User: The target is an exonuclease domain-containing protein from Rhodobacterales: MTDLVFIDLEASSLSEDSWPIELGICWLDEREKLRTGSKLIKPHPSWPSSAWSDASQKIHRITLAELENADDATDVAKWAFEVLADALLVSDAVDFDQRWLNRLMDTTSSSRSLKLISVQEAARQCFSSDAMSMFFRAYARGHSTHRAADDALRVGQAWRAALRKERRALAKN
The starting antibody Fv is: VH: QVQLQESGPGLVKPSQTLSLTCSFSGFSLIFGSISAGWIRQPSGKGLEWLAHIRSKDRKRYNPSLKSRLTISKDTSKNQVSLKITSVTAADTAVYFCARLQPPGPPFSSWGQGTLVTVSS VL: DIQMTQSTSSLSASVGDRVTITCRASQSVSKNLNWYQQKPGKAVKLLIYWASQLESGVPSRFSGSGSGTDYTLTISSLQQEDFATYFCQQSRFGTLTFGQGTKLEIK

Folding the sequences together gives this model.
Amino acid sequence: MTDLVFIDLEASSLSEDSWPIELGICWLDEREKLRTGSKLIKPHPSWPSSAWSDASQKIHRITLAELENADDATDVAKWAFEVLADALLVSDAVDFDQRWLNRLMDTTSSSRSLKLISVQEAARQCFSSDAMSMFFRAYARGHSTHRAADDALRVGQAWRAALRKERRALAKN
Amino acid sequence: QVQLQESGPGLVKPSQTLSLTCSFSGFSLIFGSISAGWIRQPSGKGLEWLAHIRSKDRKRYNPSLKSRLTISKDTSKNQVSLKITSVTAADTAVYFCARLQPPGPPFSSWGQGTLVTVSS
Amino acid sequence: DIQMTQSTSSLSASVGDRVTITCRASQSVSKNLNWYQQKPGKAVKLLIYWASQLESGVPSRFSGSGSGTDYTLTISSLQQEDFATYFCQQSRFGTLTFGQGTKLEIK
């Protein structure tokens, strides 16, 4: 099984010129415990302030004041590459998350990239139909908090349930 | 459970090349990846990171020692190796290997260490 | 290179005490700061990663905090098994540097 990391991003808005404000990750450690991490992202000077949405802020509850005190976008991008480049990165909203992740990574001079795949594609590569059904049932029971680490954890919880289903099926053969 | 075991020569003469091997066994092999780093500790002193290698062969070296270090892995043997060229008495230490797991922190699981003495 | 300084090399305390251990970086490590525990005859143990995240299986009496250049490890109520040497370690930019260590001894 490949090293998997579940990733979620929160953003300034849903517009095409929106930018990432929070990066959250979740993974299974070697004891199958779900671990999380997150970073708020100070807006990069090149990102348009007009892409900040009050409607989006009411959902994620992250203030511009908090972001101005966060780590620089370039530092978060370098950290993200260092810790994520060797993993299979899985998202439940690939079209939005890939765009925001690309914008984050573009703040570095090295122009490095991190490729995401969908939860559907990752589940198809890893699970039988029974375990895949378990994943989507468990995922449907979870709730988004609209905070990146918690939303990545929701995917990770469903994944662990499916993994355990798959392992039980293999043990019976 | 993941187990890491260092093996090394015990004694190496000055100017020779020190070769170390970290063997992995247990649960980490289920993920199909091998990632490890090397840390050393001279007697009564602190920890010094030497190098690490990740699952896609991405390597990092301590800048002050980079010219003398080579890290490699053999996935068929579940091993990660470190070579240190042109050793001196300053290279006498306990050498640890430790596991990495993306995106986890560096060195989540450590071996018990192996003593290497550089002496004529 | 980023230098990591643990200004206190040895610290004495009694069981039940609240203990703090400090670590300073020569430049910002942006919370890429990890804490390890070393005891003689045992494998080194990861306690805290990314400044404040508790590693699996580590007792909740351990906590970490800090930002920028200044970080602390706190043990809220010291236990007999907590007498050990503690190292901080930065992991920013793919290079890794340990502090010199702080030995925590029984008073």
């Amino acid at each position: 099984m490949t090293d998997l990391v579940f990733i979620d991003l929160e953003a300034s808005s849903l517009s095409e010129d929106s930018w990432p404000i929070e990066l959250g990750i979740c993974w299974l450690d070697e004891r199958e415990k779900l671990r999380t991490g997150s970073k708020l992202i100070k807006p990069h000077p090149s990102w348009p302030s007009s892409a900040w949405s009050d409607a989006s802020q009411k959902i994620h509850r992250i203030t511009l004041a908090e972001l101005e005190n966060a780590d620089d976008a370039t530092d978060v991008a370098k950290w993200a590459f260092e810790v994520l480049a060797d993993a299979l990165l899985v998202s439940d909203a690939v079209d939005f998350d890939q765009r925001w992740l690309n914008r984050l990574m573009d703040t570095t001079s090295s122009s490095r990239s991190l490729k995401l795949i969908s939860v559907q594609e990752a589940a198809r590569q890893c699970f039988s139909s029974d375990a895949m059904s378990m994943f989507f049932r468990a995922y449907a029971r979870g709730h988004s908090t609209h905070r990146a680490a918690d939303d990545a954890l929701r995917v990770g919880q469903a994944w662990r349930a499916a993994l355990r289903k798959e392992r039980r099926a293999l043990a019976k053969n | 459970q993941v187990q890491l075991q260092e093996s090394g020569p015990g004694l190496v003469k000055p100017s020779q090349t020190l070769s170390l091997t970290c063997s992995f066994s247990g649960f980490s092999l289920i993920f199909g990846s091998i990632s490890a780093g090397w840390i050393r500790q001279p007697s009564g002193k602190g920890l010094e990171w030497l190098a690490h290698i990740r699952s896609k062969d991405r390597k990092r070296y301590n800048p002050s020692l980079k010219s003398r270090l080579t890290i490699s892995k053999d996935t068929s043997k579940n091993q990660v190796s470190l070579k240190i060229t042109s050793v001196t008495a300053a290279d006498t230490a306990v050498y640890f290997c430790a596991r990495l797991q993306p995106p986890g922190p560096p060195f989540s699981s450590w071996g018990q260490g192996t003593l290497v003495t550089v002496s004529s | 290179d980023i230098q990591m300084t643990q200004s206190t090399s040895s610290l004495s305390a009694s069981v039940g005490d609240r203990v703090t251990i400090t670590c300073r970086a020569s430049q910002s490590v942006s919370k890429n700061l990890n804490w390890y525990q070393q005891k003689p005859g045992k494998a080194v143990k990861l306690l805290i990663y990314w400044a404040s995240q508790l590693e699996s299986g580590v007792p909740s009496r351990f906590s970490g905090s800090g930002s920028g250049t200044d970080y602390t490890l706190t043990i809220s109520s010291l236990q007999q098994e907590d007498f050990a040497t503690y190292f901080c370690q930065q992991s920013r930019f793919g290079t890794l540097t340990f502090g010199q260590g702080t030995k925590l001894e029984i008073k």
Where do they meet?

Model: Numbering runs sequentially along each chain; antibody residues are marked heavy or light, and unmarked ones are the target's. Heavy Pro103 sits on a hydrophobic patch of Val5, Ile25, Trp27, Val83 and Leu84. Around it, antibody arginines pair with Glu30, Asp75, Glu82 and Asp86, while the light chain also reaches Arg35, Lys39 and Trp79. All structures and outcomes here are computed, not measured.

User: What is the expected outcome of heavy Gly32Val?

Model: Binding is likely comparable, so the start remains the working design. Glycine in this CDR-H1 position grazes Met1, and valine adds only a brush with Asp3. Elsewhere, gains and losses may offset each other.

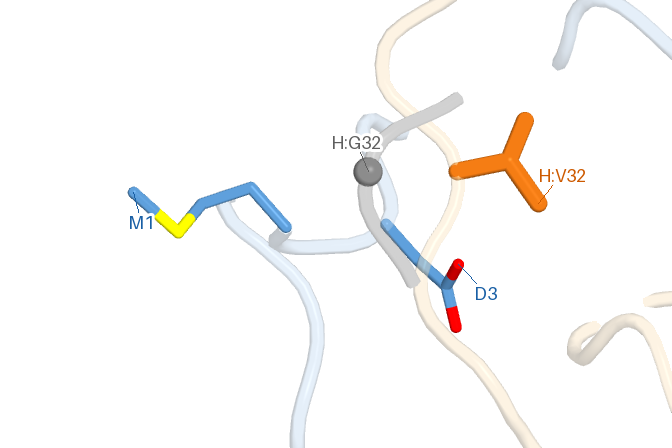
Heavy Gly32Val near Met1 and Asp3, with the old residue gray, the new one orange and target residues blue. In every panel, a dashed line is a polar contact in that particular model; the text follows the consensus of the predictions, so the two can differ.

User: Verdict on heavy Ser109Tyr with light Glu55Trp and Gly94Lys?

Model: Predicted detrimental, so they are dropped. Heavy Tyr109 trades a hydrogen bond to Glu30 for packing, light Trp55 leans on Arg35, and light Lys94 brings positive charge near Arg112. The lost bond and the repulsion are both plausible costs.

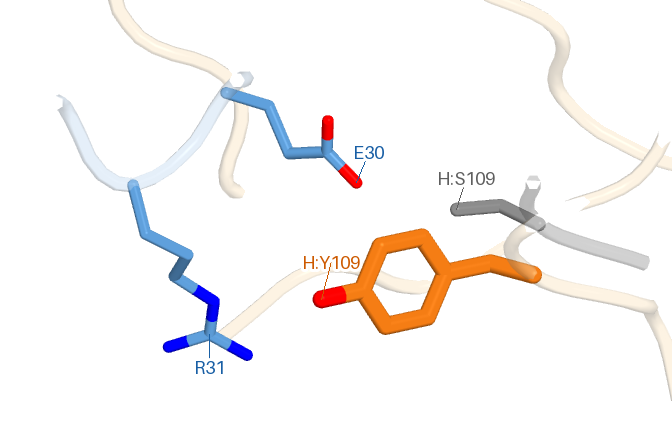
Heavy Ser109Tyr beside Glu30 and Arg31.

User: True or false: heavy Arg58Asp weakens binding.

Model: True, predicted binding is far weaker, and arginine stays. From CDR-H2 it forms salt bridges with Glu82 and Asp86 and a hydrogen bond to the Glu82 backbone. Aspartate loses these and sits near Asp86, probably turning attraction into repulsion.

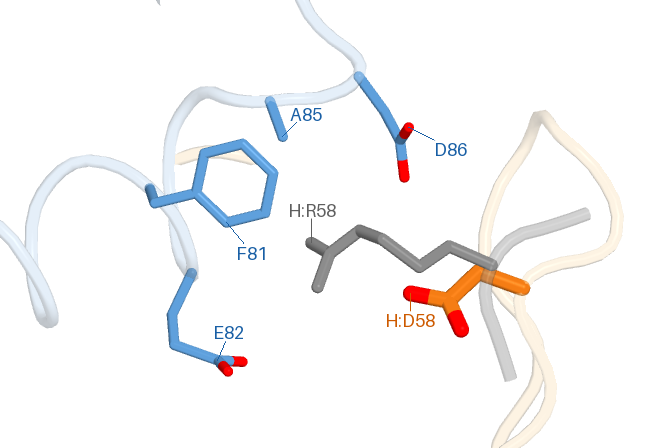
Heavy Arg58Asp with Phe81, Glu82, Ala85 and Asp86.

User: Would light Ser30Arg and Asn32Leu tighten or loosen the grip?

Model: The prediction is a looser grip, so neither is kept. Light Arg30 gains a salt bridge with Asp75 but gives up a backbone hydrogen bond to Lys39. Light Leu32 rests against Trp79 without asparagine's hydrogen bond. The new bridge apparently cannot make up for the losses.

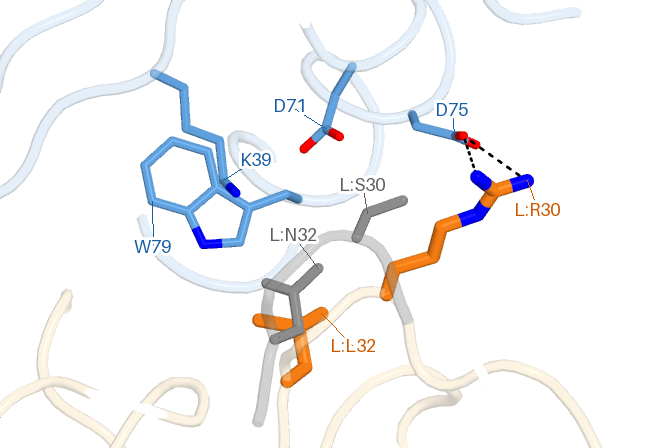
Light Ser30Arg and Asn32Leu with Lys39, Asp71, Asp75 and Trp79.

User: What is expected of heavy Leu29Asn with heavy Pro102Thr?

Model: Binding is predicted to improve, and this becomes the working design. Heavy Asn29 just reaches Met1, where leucine had no lasting contact. In CDR-H3, the proline only skimmed Asp3 and Val83, whereas threonine settles against Asp3 and Ala87. That closer fit may help, though either mutation could be responsible.

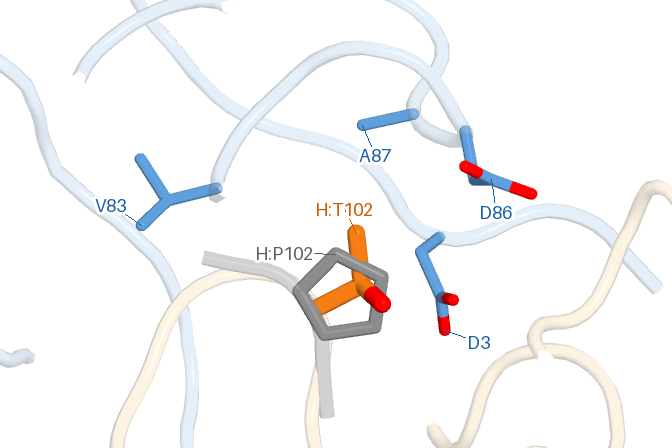
Heavy Pro102Thr among Asp3, Val83, Asp86 and Ala87.

User: Verdict on heavy Gln101Glu?

Model: Predicted neutral, so glutamine stays. It lightly touches Trp27 and Glu30, while glutamate gains a hydrogen bond to Trp27 and a salt bridge with Arg35. Its charge also lies near Asp29 and Glu30, which may cancel the benefit.

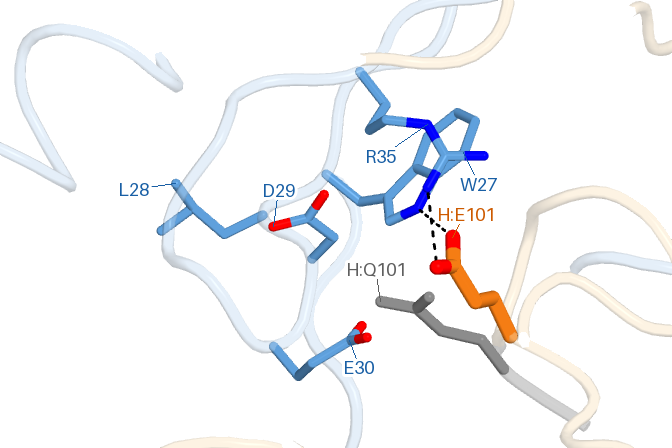
Heavy Gln101Glu with Trp27, Leu28, Asp29, Glu30 and Arg35.

User: True or false: light Ser30Tyr makes a weaker binder.

Model: True in the prediction, so serine remains. Tyrosine turns faint contacts into packing against Asp71 and Asp75, with hydrogen bonds to Asp75 and Lys39. Heavy Lys56 loses its backbone bond to Asp86, but the contacts do not clearly explain the decline.

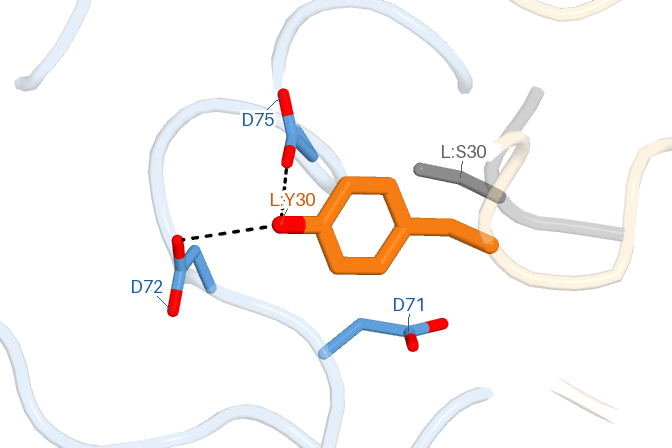
Light Ser30Tyr near Asp71, Asp72 and Asp75.

User: Would heavy Gly32Val and Thr102Val with light Asn32Tyr tighten or loosen the grip?

Model: Loosen it, as modelled, and the working design stands. Heavy Val32 meets Glu30, heavy Val102 keeps threonine's packing but lacks its hydroxyl, and light Tyr32 lies more fully against Trp79 than asparagine did. Heavy Arg58 loses its bond to the Glu82 backbone. No single cause stands out.

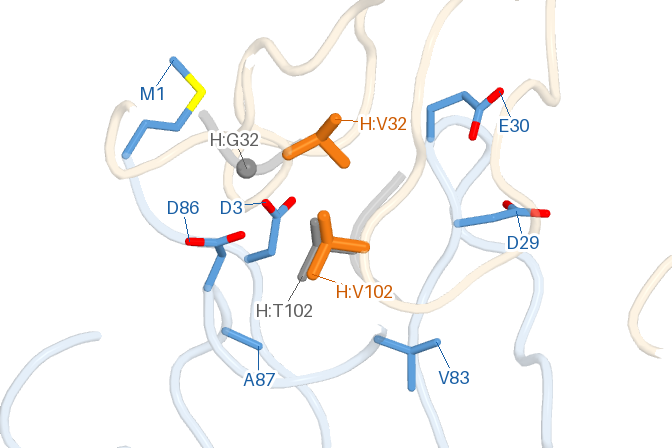
Heavy Thr102Val and Gly32Val with Met1, Asp3, Asp29, Glu30, Val83, Asp86 and Ala87.

User: How are heavy Ser28Ile and Arg54Leu expected to fare?

Model: Binding is likely impaired, and both are discarded. Heavy position 28 stays clear of the target either way. Heavy Leu54 touches Asp86 as arginine did, but removing a positive charge beside this acidic stretch may be costly.

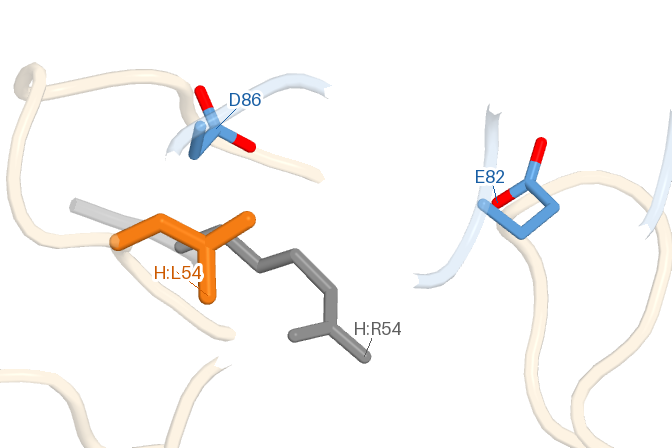
Heavy Arg54Leu beside Glu82 and Asp86.

User: Verdict on heavy Ser55Asp with light Leu54Ile and Arg92Tyr?

Model: Computed to be detrimental, so none carries forward. Each position loses a polar link: heavy Ser55's hydrogen bond to the Asp86 backbone, light Leu54's backbone bond to Arg35, and light Arg92's salt bridge with Asp75. The new aspartate also lies against acidic Asp86. Any of these could contribute.

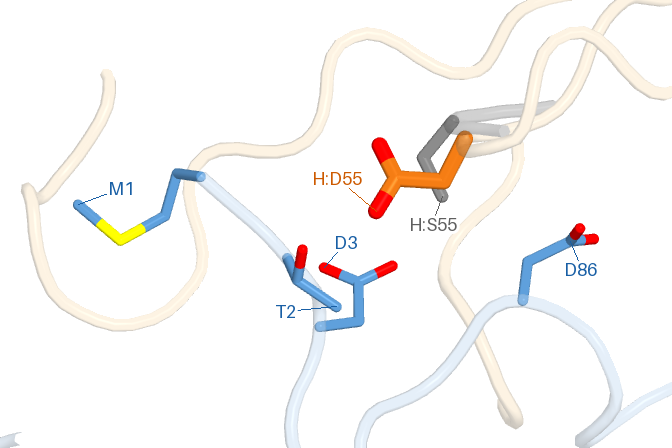
Heavy Ser55Asp with Met1, Thr2, Asp3 and Asp86.

User: True or false: heavy Gly32Val and Pro106Phe with light Asn32Asp weaken binding.

Model: False, predicted binding strengthens, and all three join the working design. Heavy Phe106 lies against Trp27 and Arg35, where proline made no stable contact. Light Asp32 exchanges a glancing touch on Trp79 for a salt bridge with Lys39, and heavy Val32 meets Glu30. Aromatic packing and charge pairing plausibly help, but the antibody also shifts, shedding some CDR-H2 contacts, so the credit cannot be divided.

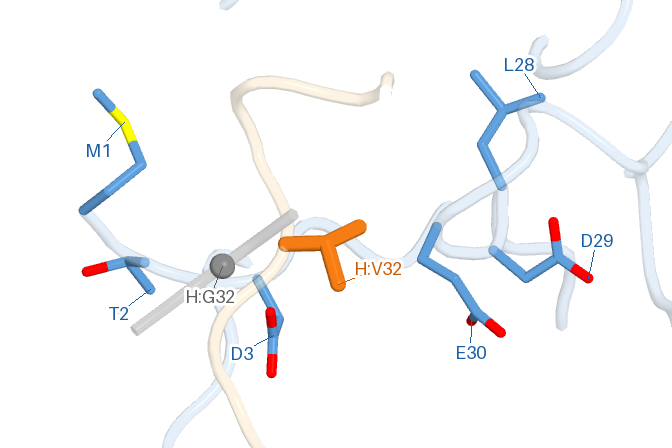
Heavy Gly32Val with Met1, Thr2, Asp3, Leu28, Asp29 and Glu30.

User: Would heavy Pro105Met tighten or loosen the grip?

Model: It is predicted to tighten it, and methionine enters the working design. Proline hardly reached Val83, whereas the longer, flexible side chain packs against it. Nearby, heavy Thr102 gains hydrogen bonds to Asp3 and, through its backbone, Trp27. The benefit may come from both hydrophobic contact and a better-seated loop.

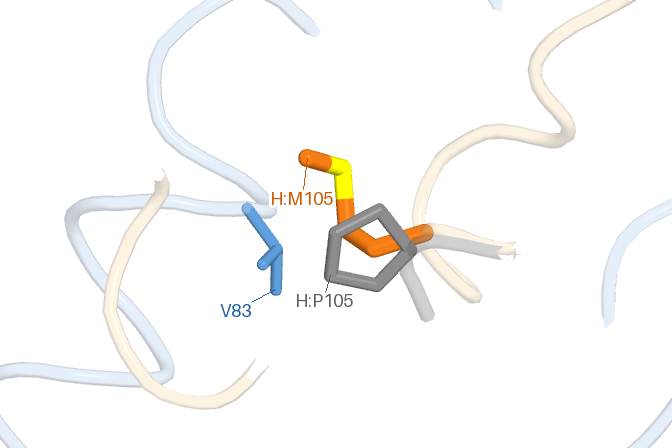
Heavy Pro105Met beside Val83.

User: What is the expected outcome of heavy Gln101Glu and Thr102Pro with light Asp32Asn?

Model: Likely comparable, leaving the working design unchanged. Heavy Glu101 keeps the hydrogen bond to Trp27 but loses that to Glu30 and sits near acidic Asp29. Heavy Pro102 replaces threonine's bonds with packing on Asp3. Light Asn32 swaps the salt bridge for hydrogen bonds to Lys39 and Trp79, which may partly compensate.

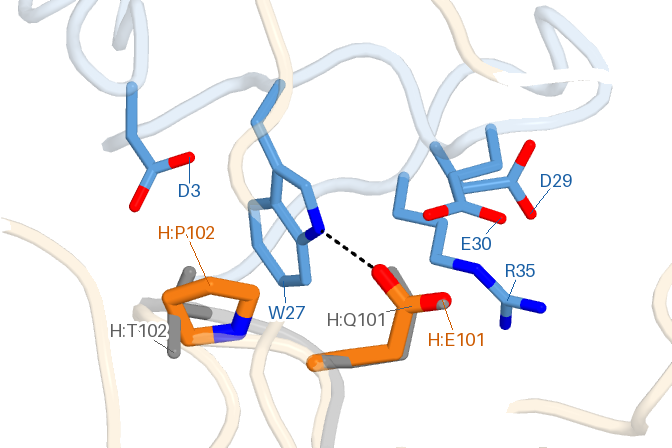
Heavy Gln101Glu and Thr102Pro with Asp3, Trp27, Asp29, Glu30 and Arg35.

User: Verdict on light Trp50Thr?

Model: Neutral in the prediction, so tryptophan is retained. Its ring covers Ile25, Gly37, Ser38 and Trp79, while threonine makes no persistent contact, and light Arg92 loses its bridge to Asp75. The contacts do not explain why this is tolerated.

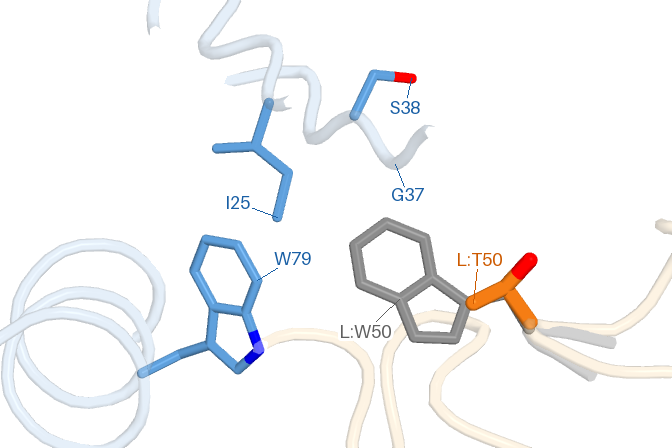
Light Trp50Thr with Ile25, Gly37, Ser38 and Trp79.

User: True or false: heavy Val32Asn and Gln101Ser with light Asp32Trp weaken binding.

Model: True, modelled binding weakens, and they are set aside. Heavy Asn32 adds hydrogen bonds to the backbone of Leu28 and Glu30, but the short heavy Ser101 loses glutamine's bonds to Trp27 and Glu30. Light Trp32 touches Lys39 and Trp79 without a salt bridge. The polar losses may outweigh the gains.

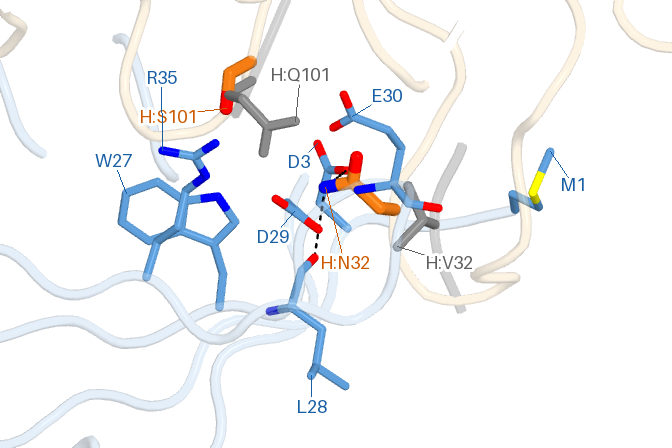
Heavy Val32Asn and Gln101Ser with Met1, Asp3, Trp27, Leu28, Asp29, Glu30 and Arg35.

User: Would heavy Pro103Leu with light Asp32Gly tighten or loosen the grip?

Model: They are expected to loosen it, so neither is adopted. Leucine occupies the hydrophobic patch but misses Val83, and heavy Thr102 loses its hydrogen bonds, suggesting that proline's rigidity shapes the loop. Glycine also removes the bridge to Lys39, so either mutation could matter.

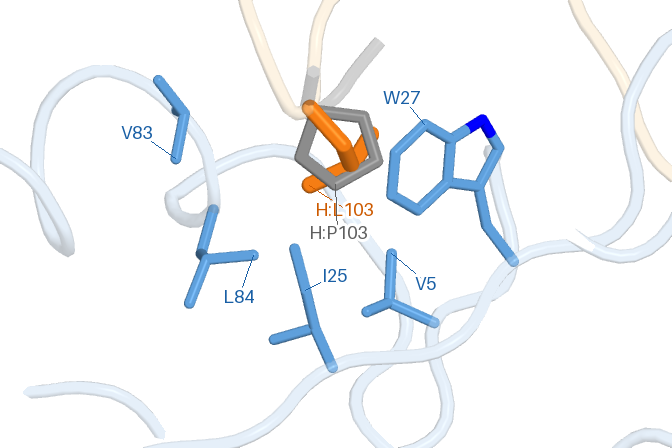
Heavy Pro103Leu against Val5, Ile25, Trp27, Val83 and Leu84.

User: What is expected of heavy Pro103Met and Ser108Asp with light Glu55Phe?

Model: Binding is likely impaired, and the working design holds. Methionine reaches Asp3 but leaves Val83 and Leu84. Heavy Asp108 puts negative charge near Glu30, and light Phe55 merely rests on Arg35, where glutamate paired with both Lys33 and Arg35. Each is a plausible penalty.

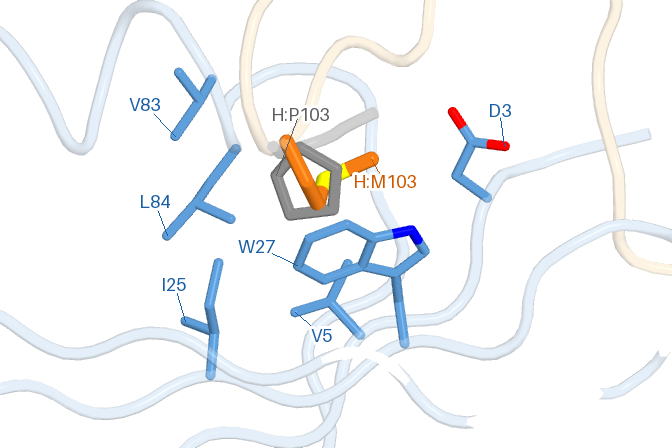
Heavy Pro103Met with Asp3, Val5, Ile25, Trp27, Val83 and Leu84.

User: Which design is best overall?

Model: The one carrying heavy Leu29Asn, Gly32Val, Pro102Thr, Pro105Met and Pro106Phe, plus light Asn32Asp. It is predicted to bind far better than the start, with a confidently modelled interface.

Its sequence is: VH: QVQLQESGPGLVKPSQTLSLTCSFSGFSNIFVSISAGWIRQPSGKGLEWLAHIRSKDRKRYNPSLKSRLTISKDTSKNQVSLKITSVTAADTAVYFCARLQTPGMFFSSWGQGTLVTVSS VL: DIQMTQSTSSLSASVGDRVTITCRASQSVSKDLNWYQQKPGKAVKLLIYWASQLESGVPSRFSGSGSGTDYTLTISSLQQEDFATYFCQQSRFGTLTFGQGTKLEIK

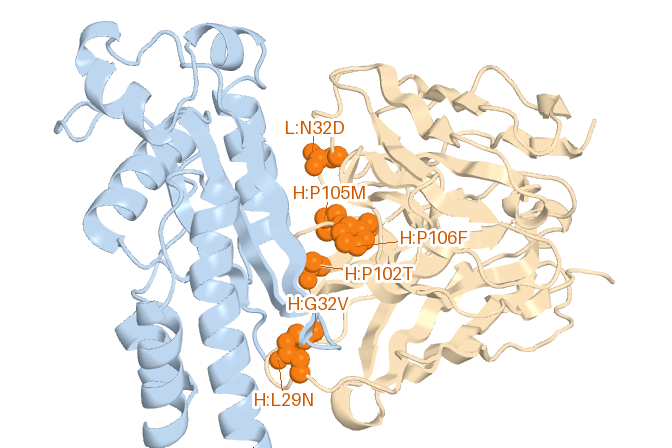
The final complex, with the target pale blue, the antibody pale orange and side chains that differ from the start as orange spheres.

User: What does this target want from a binder?

Model: The predictions favor a hydrophobic CDR-H3 centre: heavy Pro103 on the nonpolar patch, heavy Met105 on Val83, and aromatic heavy Phe106 against Trp27 and Arg35. Only the methionine's benefit is isolated. Beside them, heavy Gln101 and Thr102 supply hydrogen bonds, though both tolerate some change.

Around that centre, the predictions favor complementary charges. Heavy Arg58 has the clearest support, facing the Glu82 and Asp86 stretch alongside heavy Arg54 and Arg60. Heavy Arg99 pairs with Glu30, light Arg92 with Asp71 and Asp75, and light Glu55 with Lys33 and Arg35. Light position 32 appears to suit a small polar partner for Lys39, either aspartate or asparagine.

They disfavor acidic residues near Asp86, tyrosine at light position 30, and the combinations that replace heavy Pro103 or put glycine or a bulky side chain at light position 32. More contact alone is a poor guide: light Tyr30 adds it and lowers predicted binding, while light Trp50 can go with little change.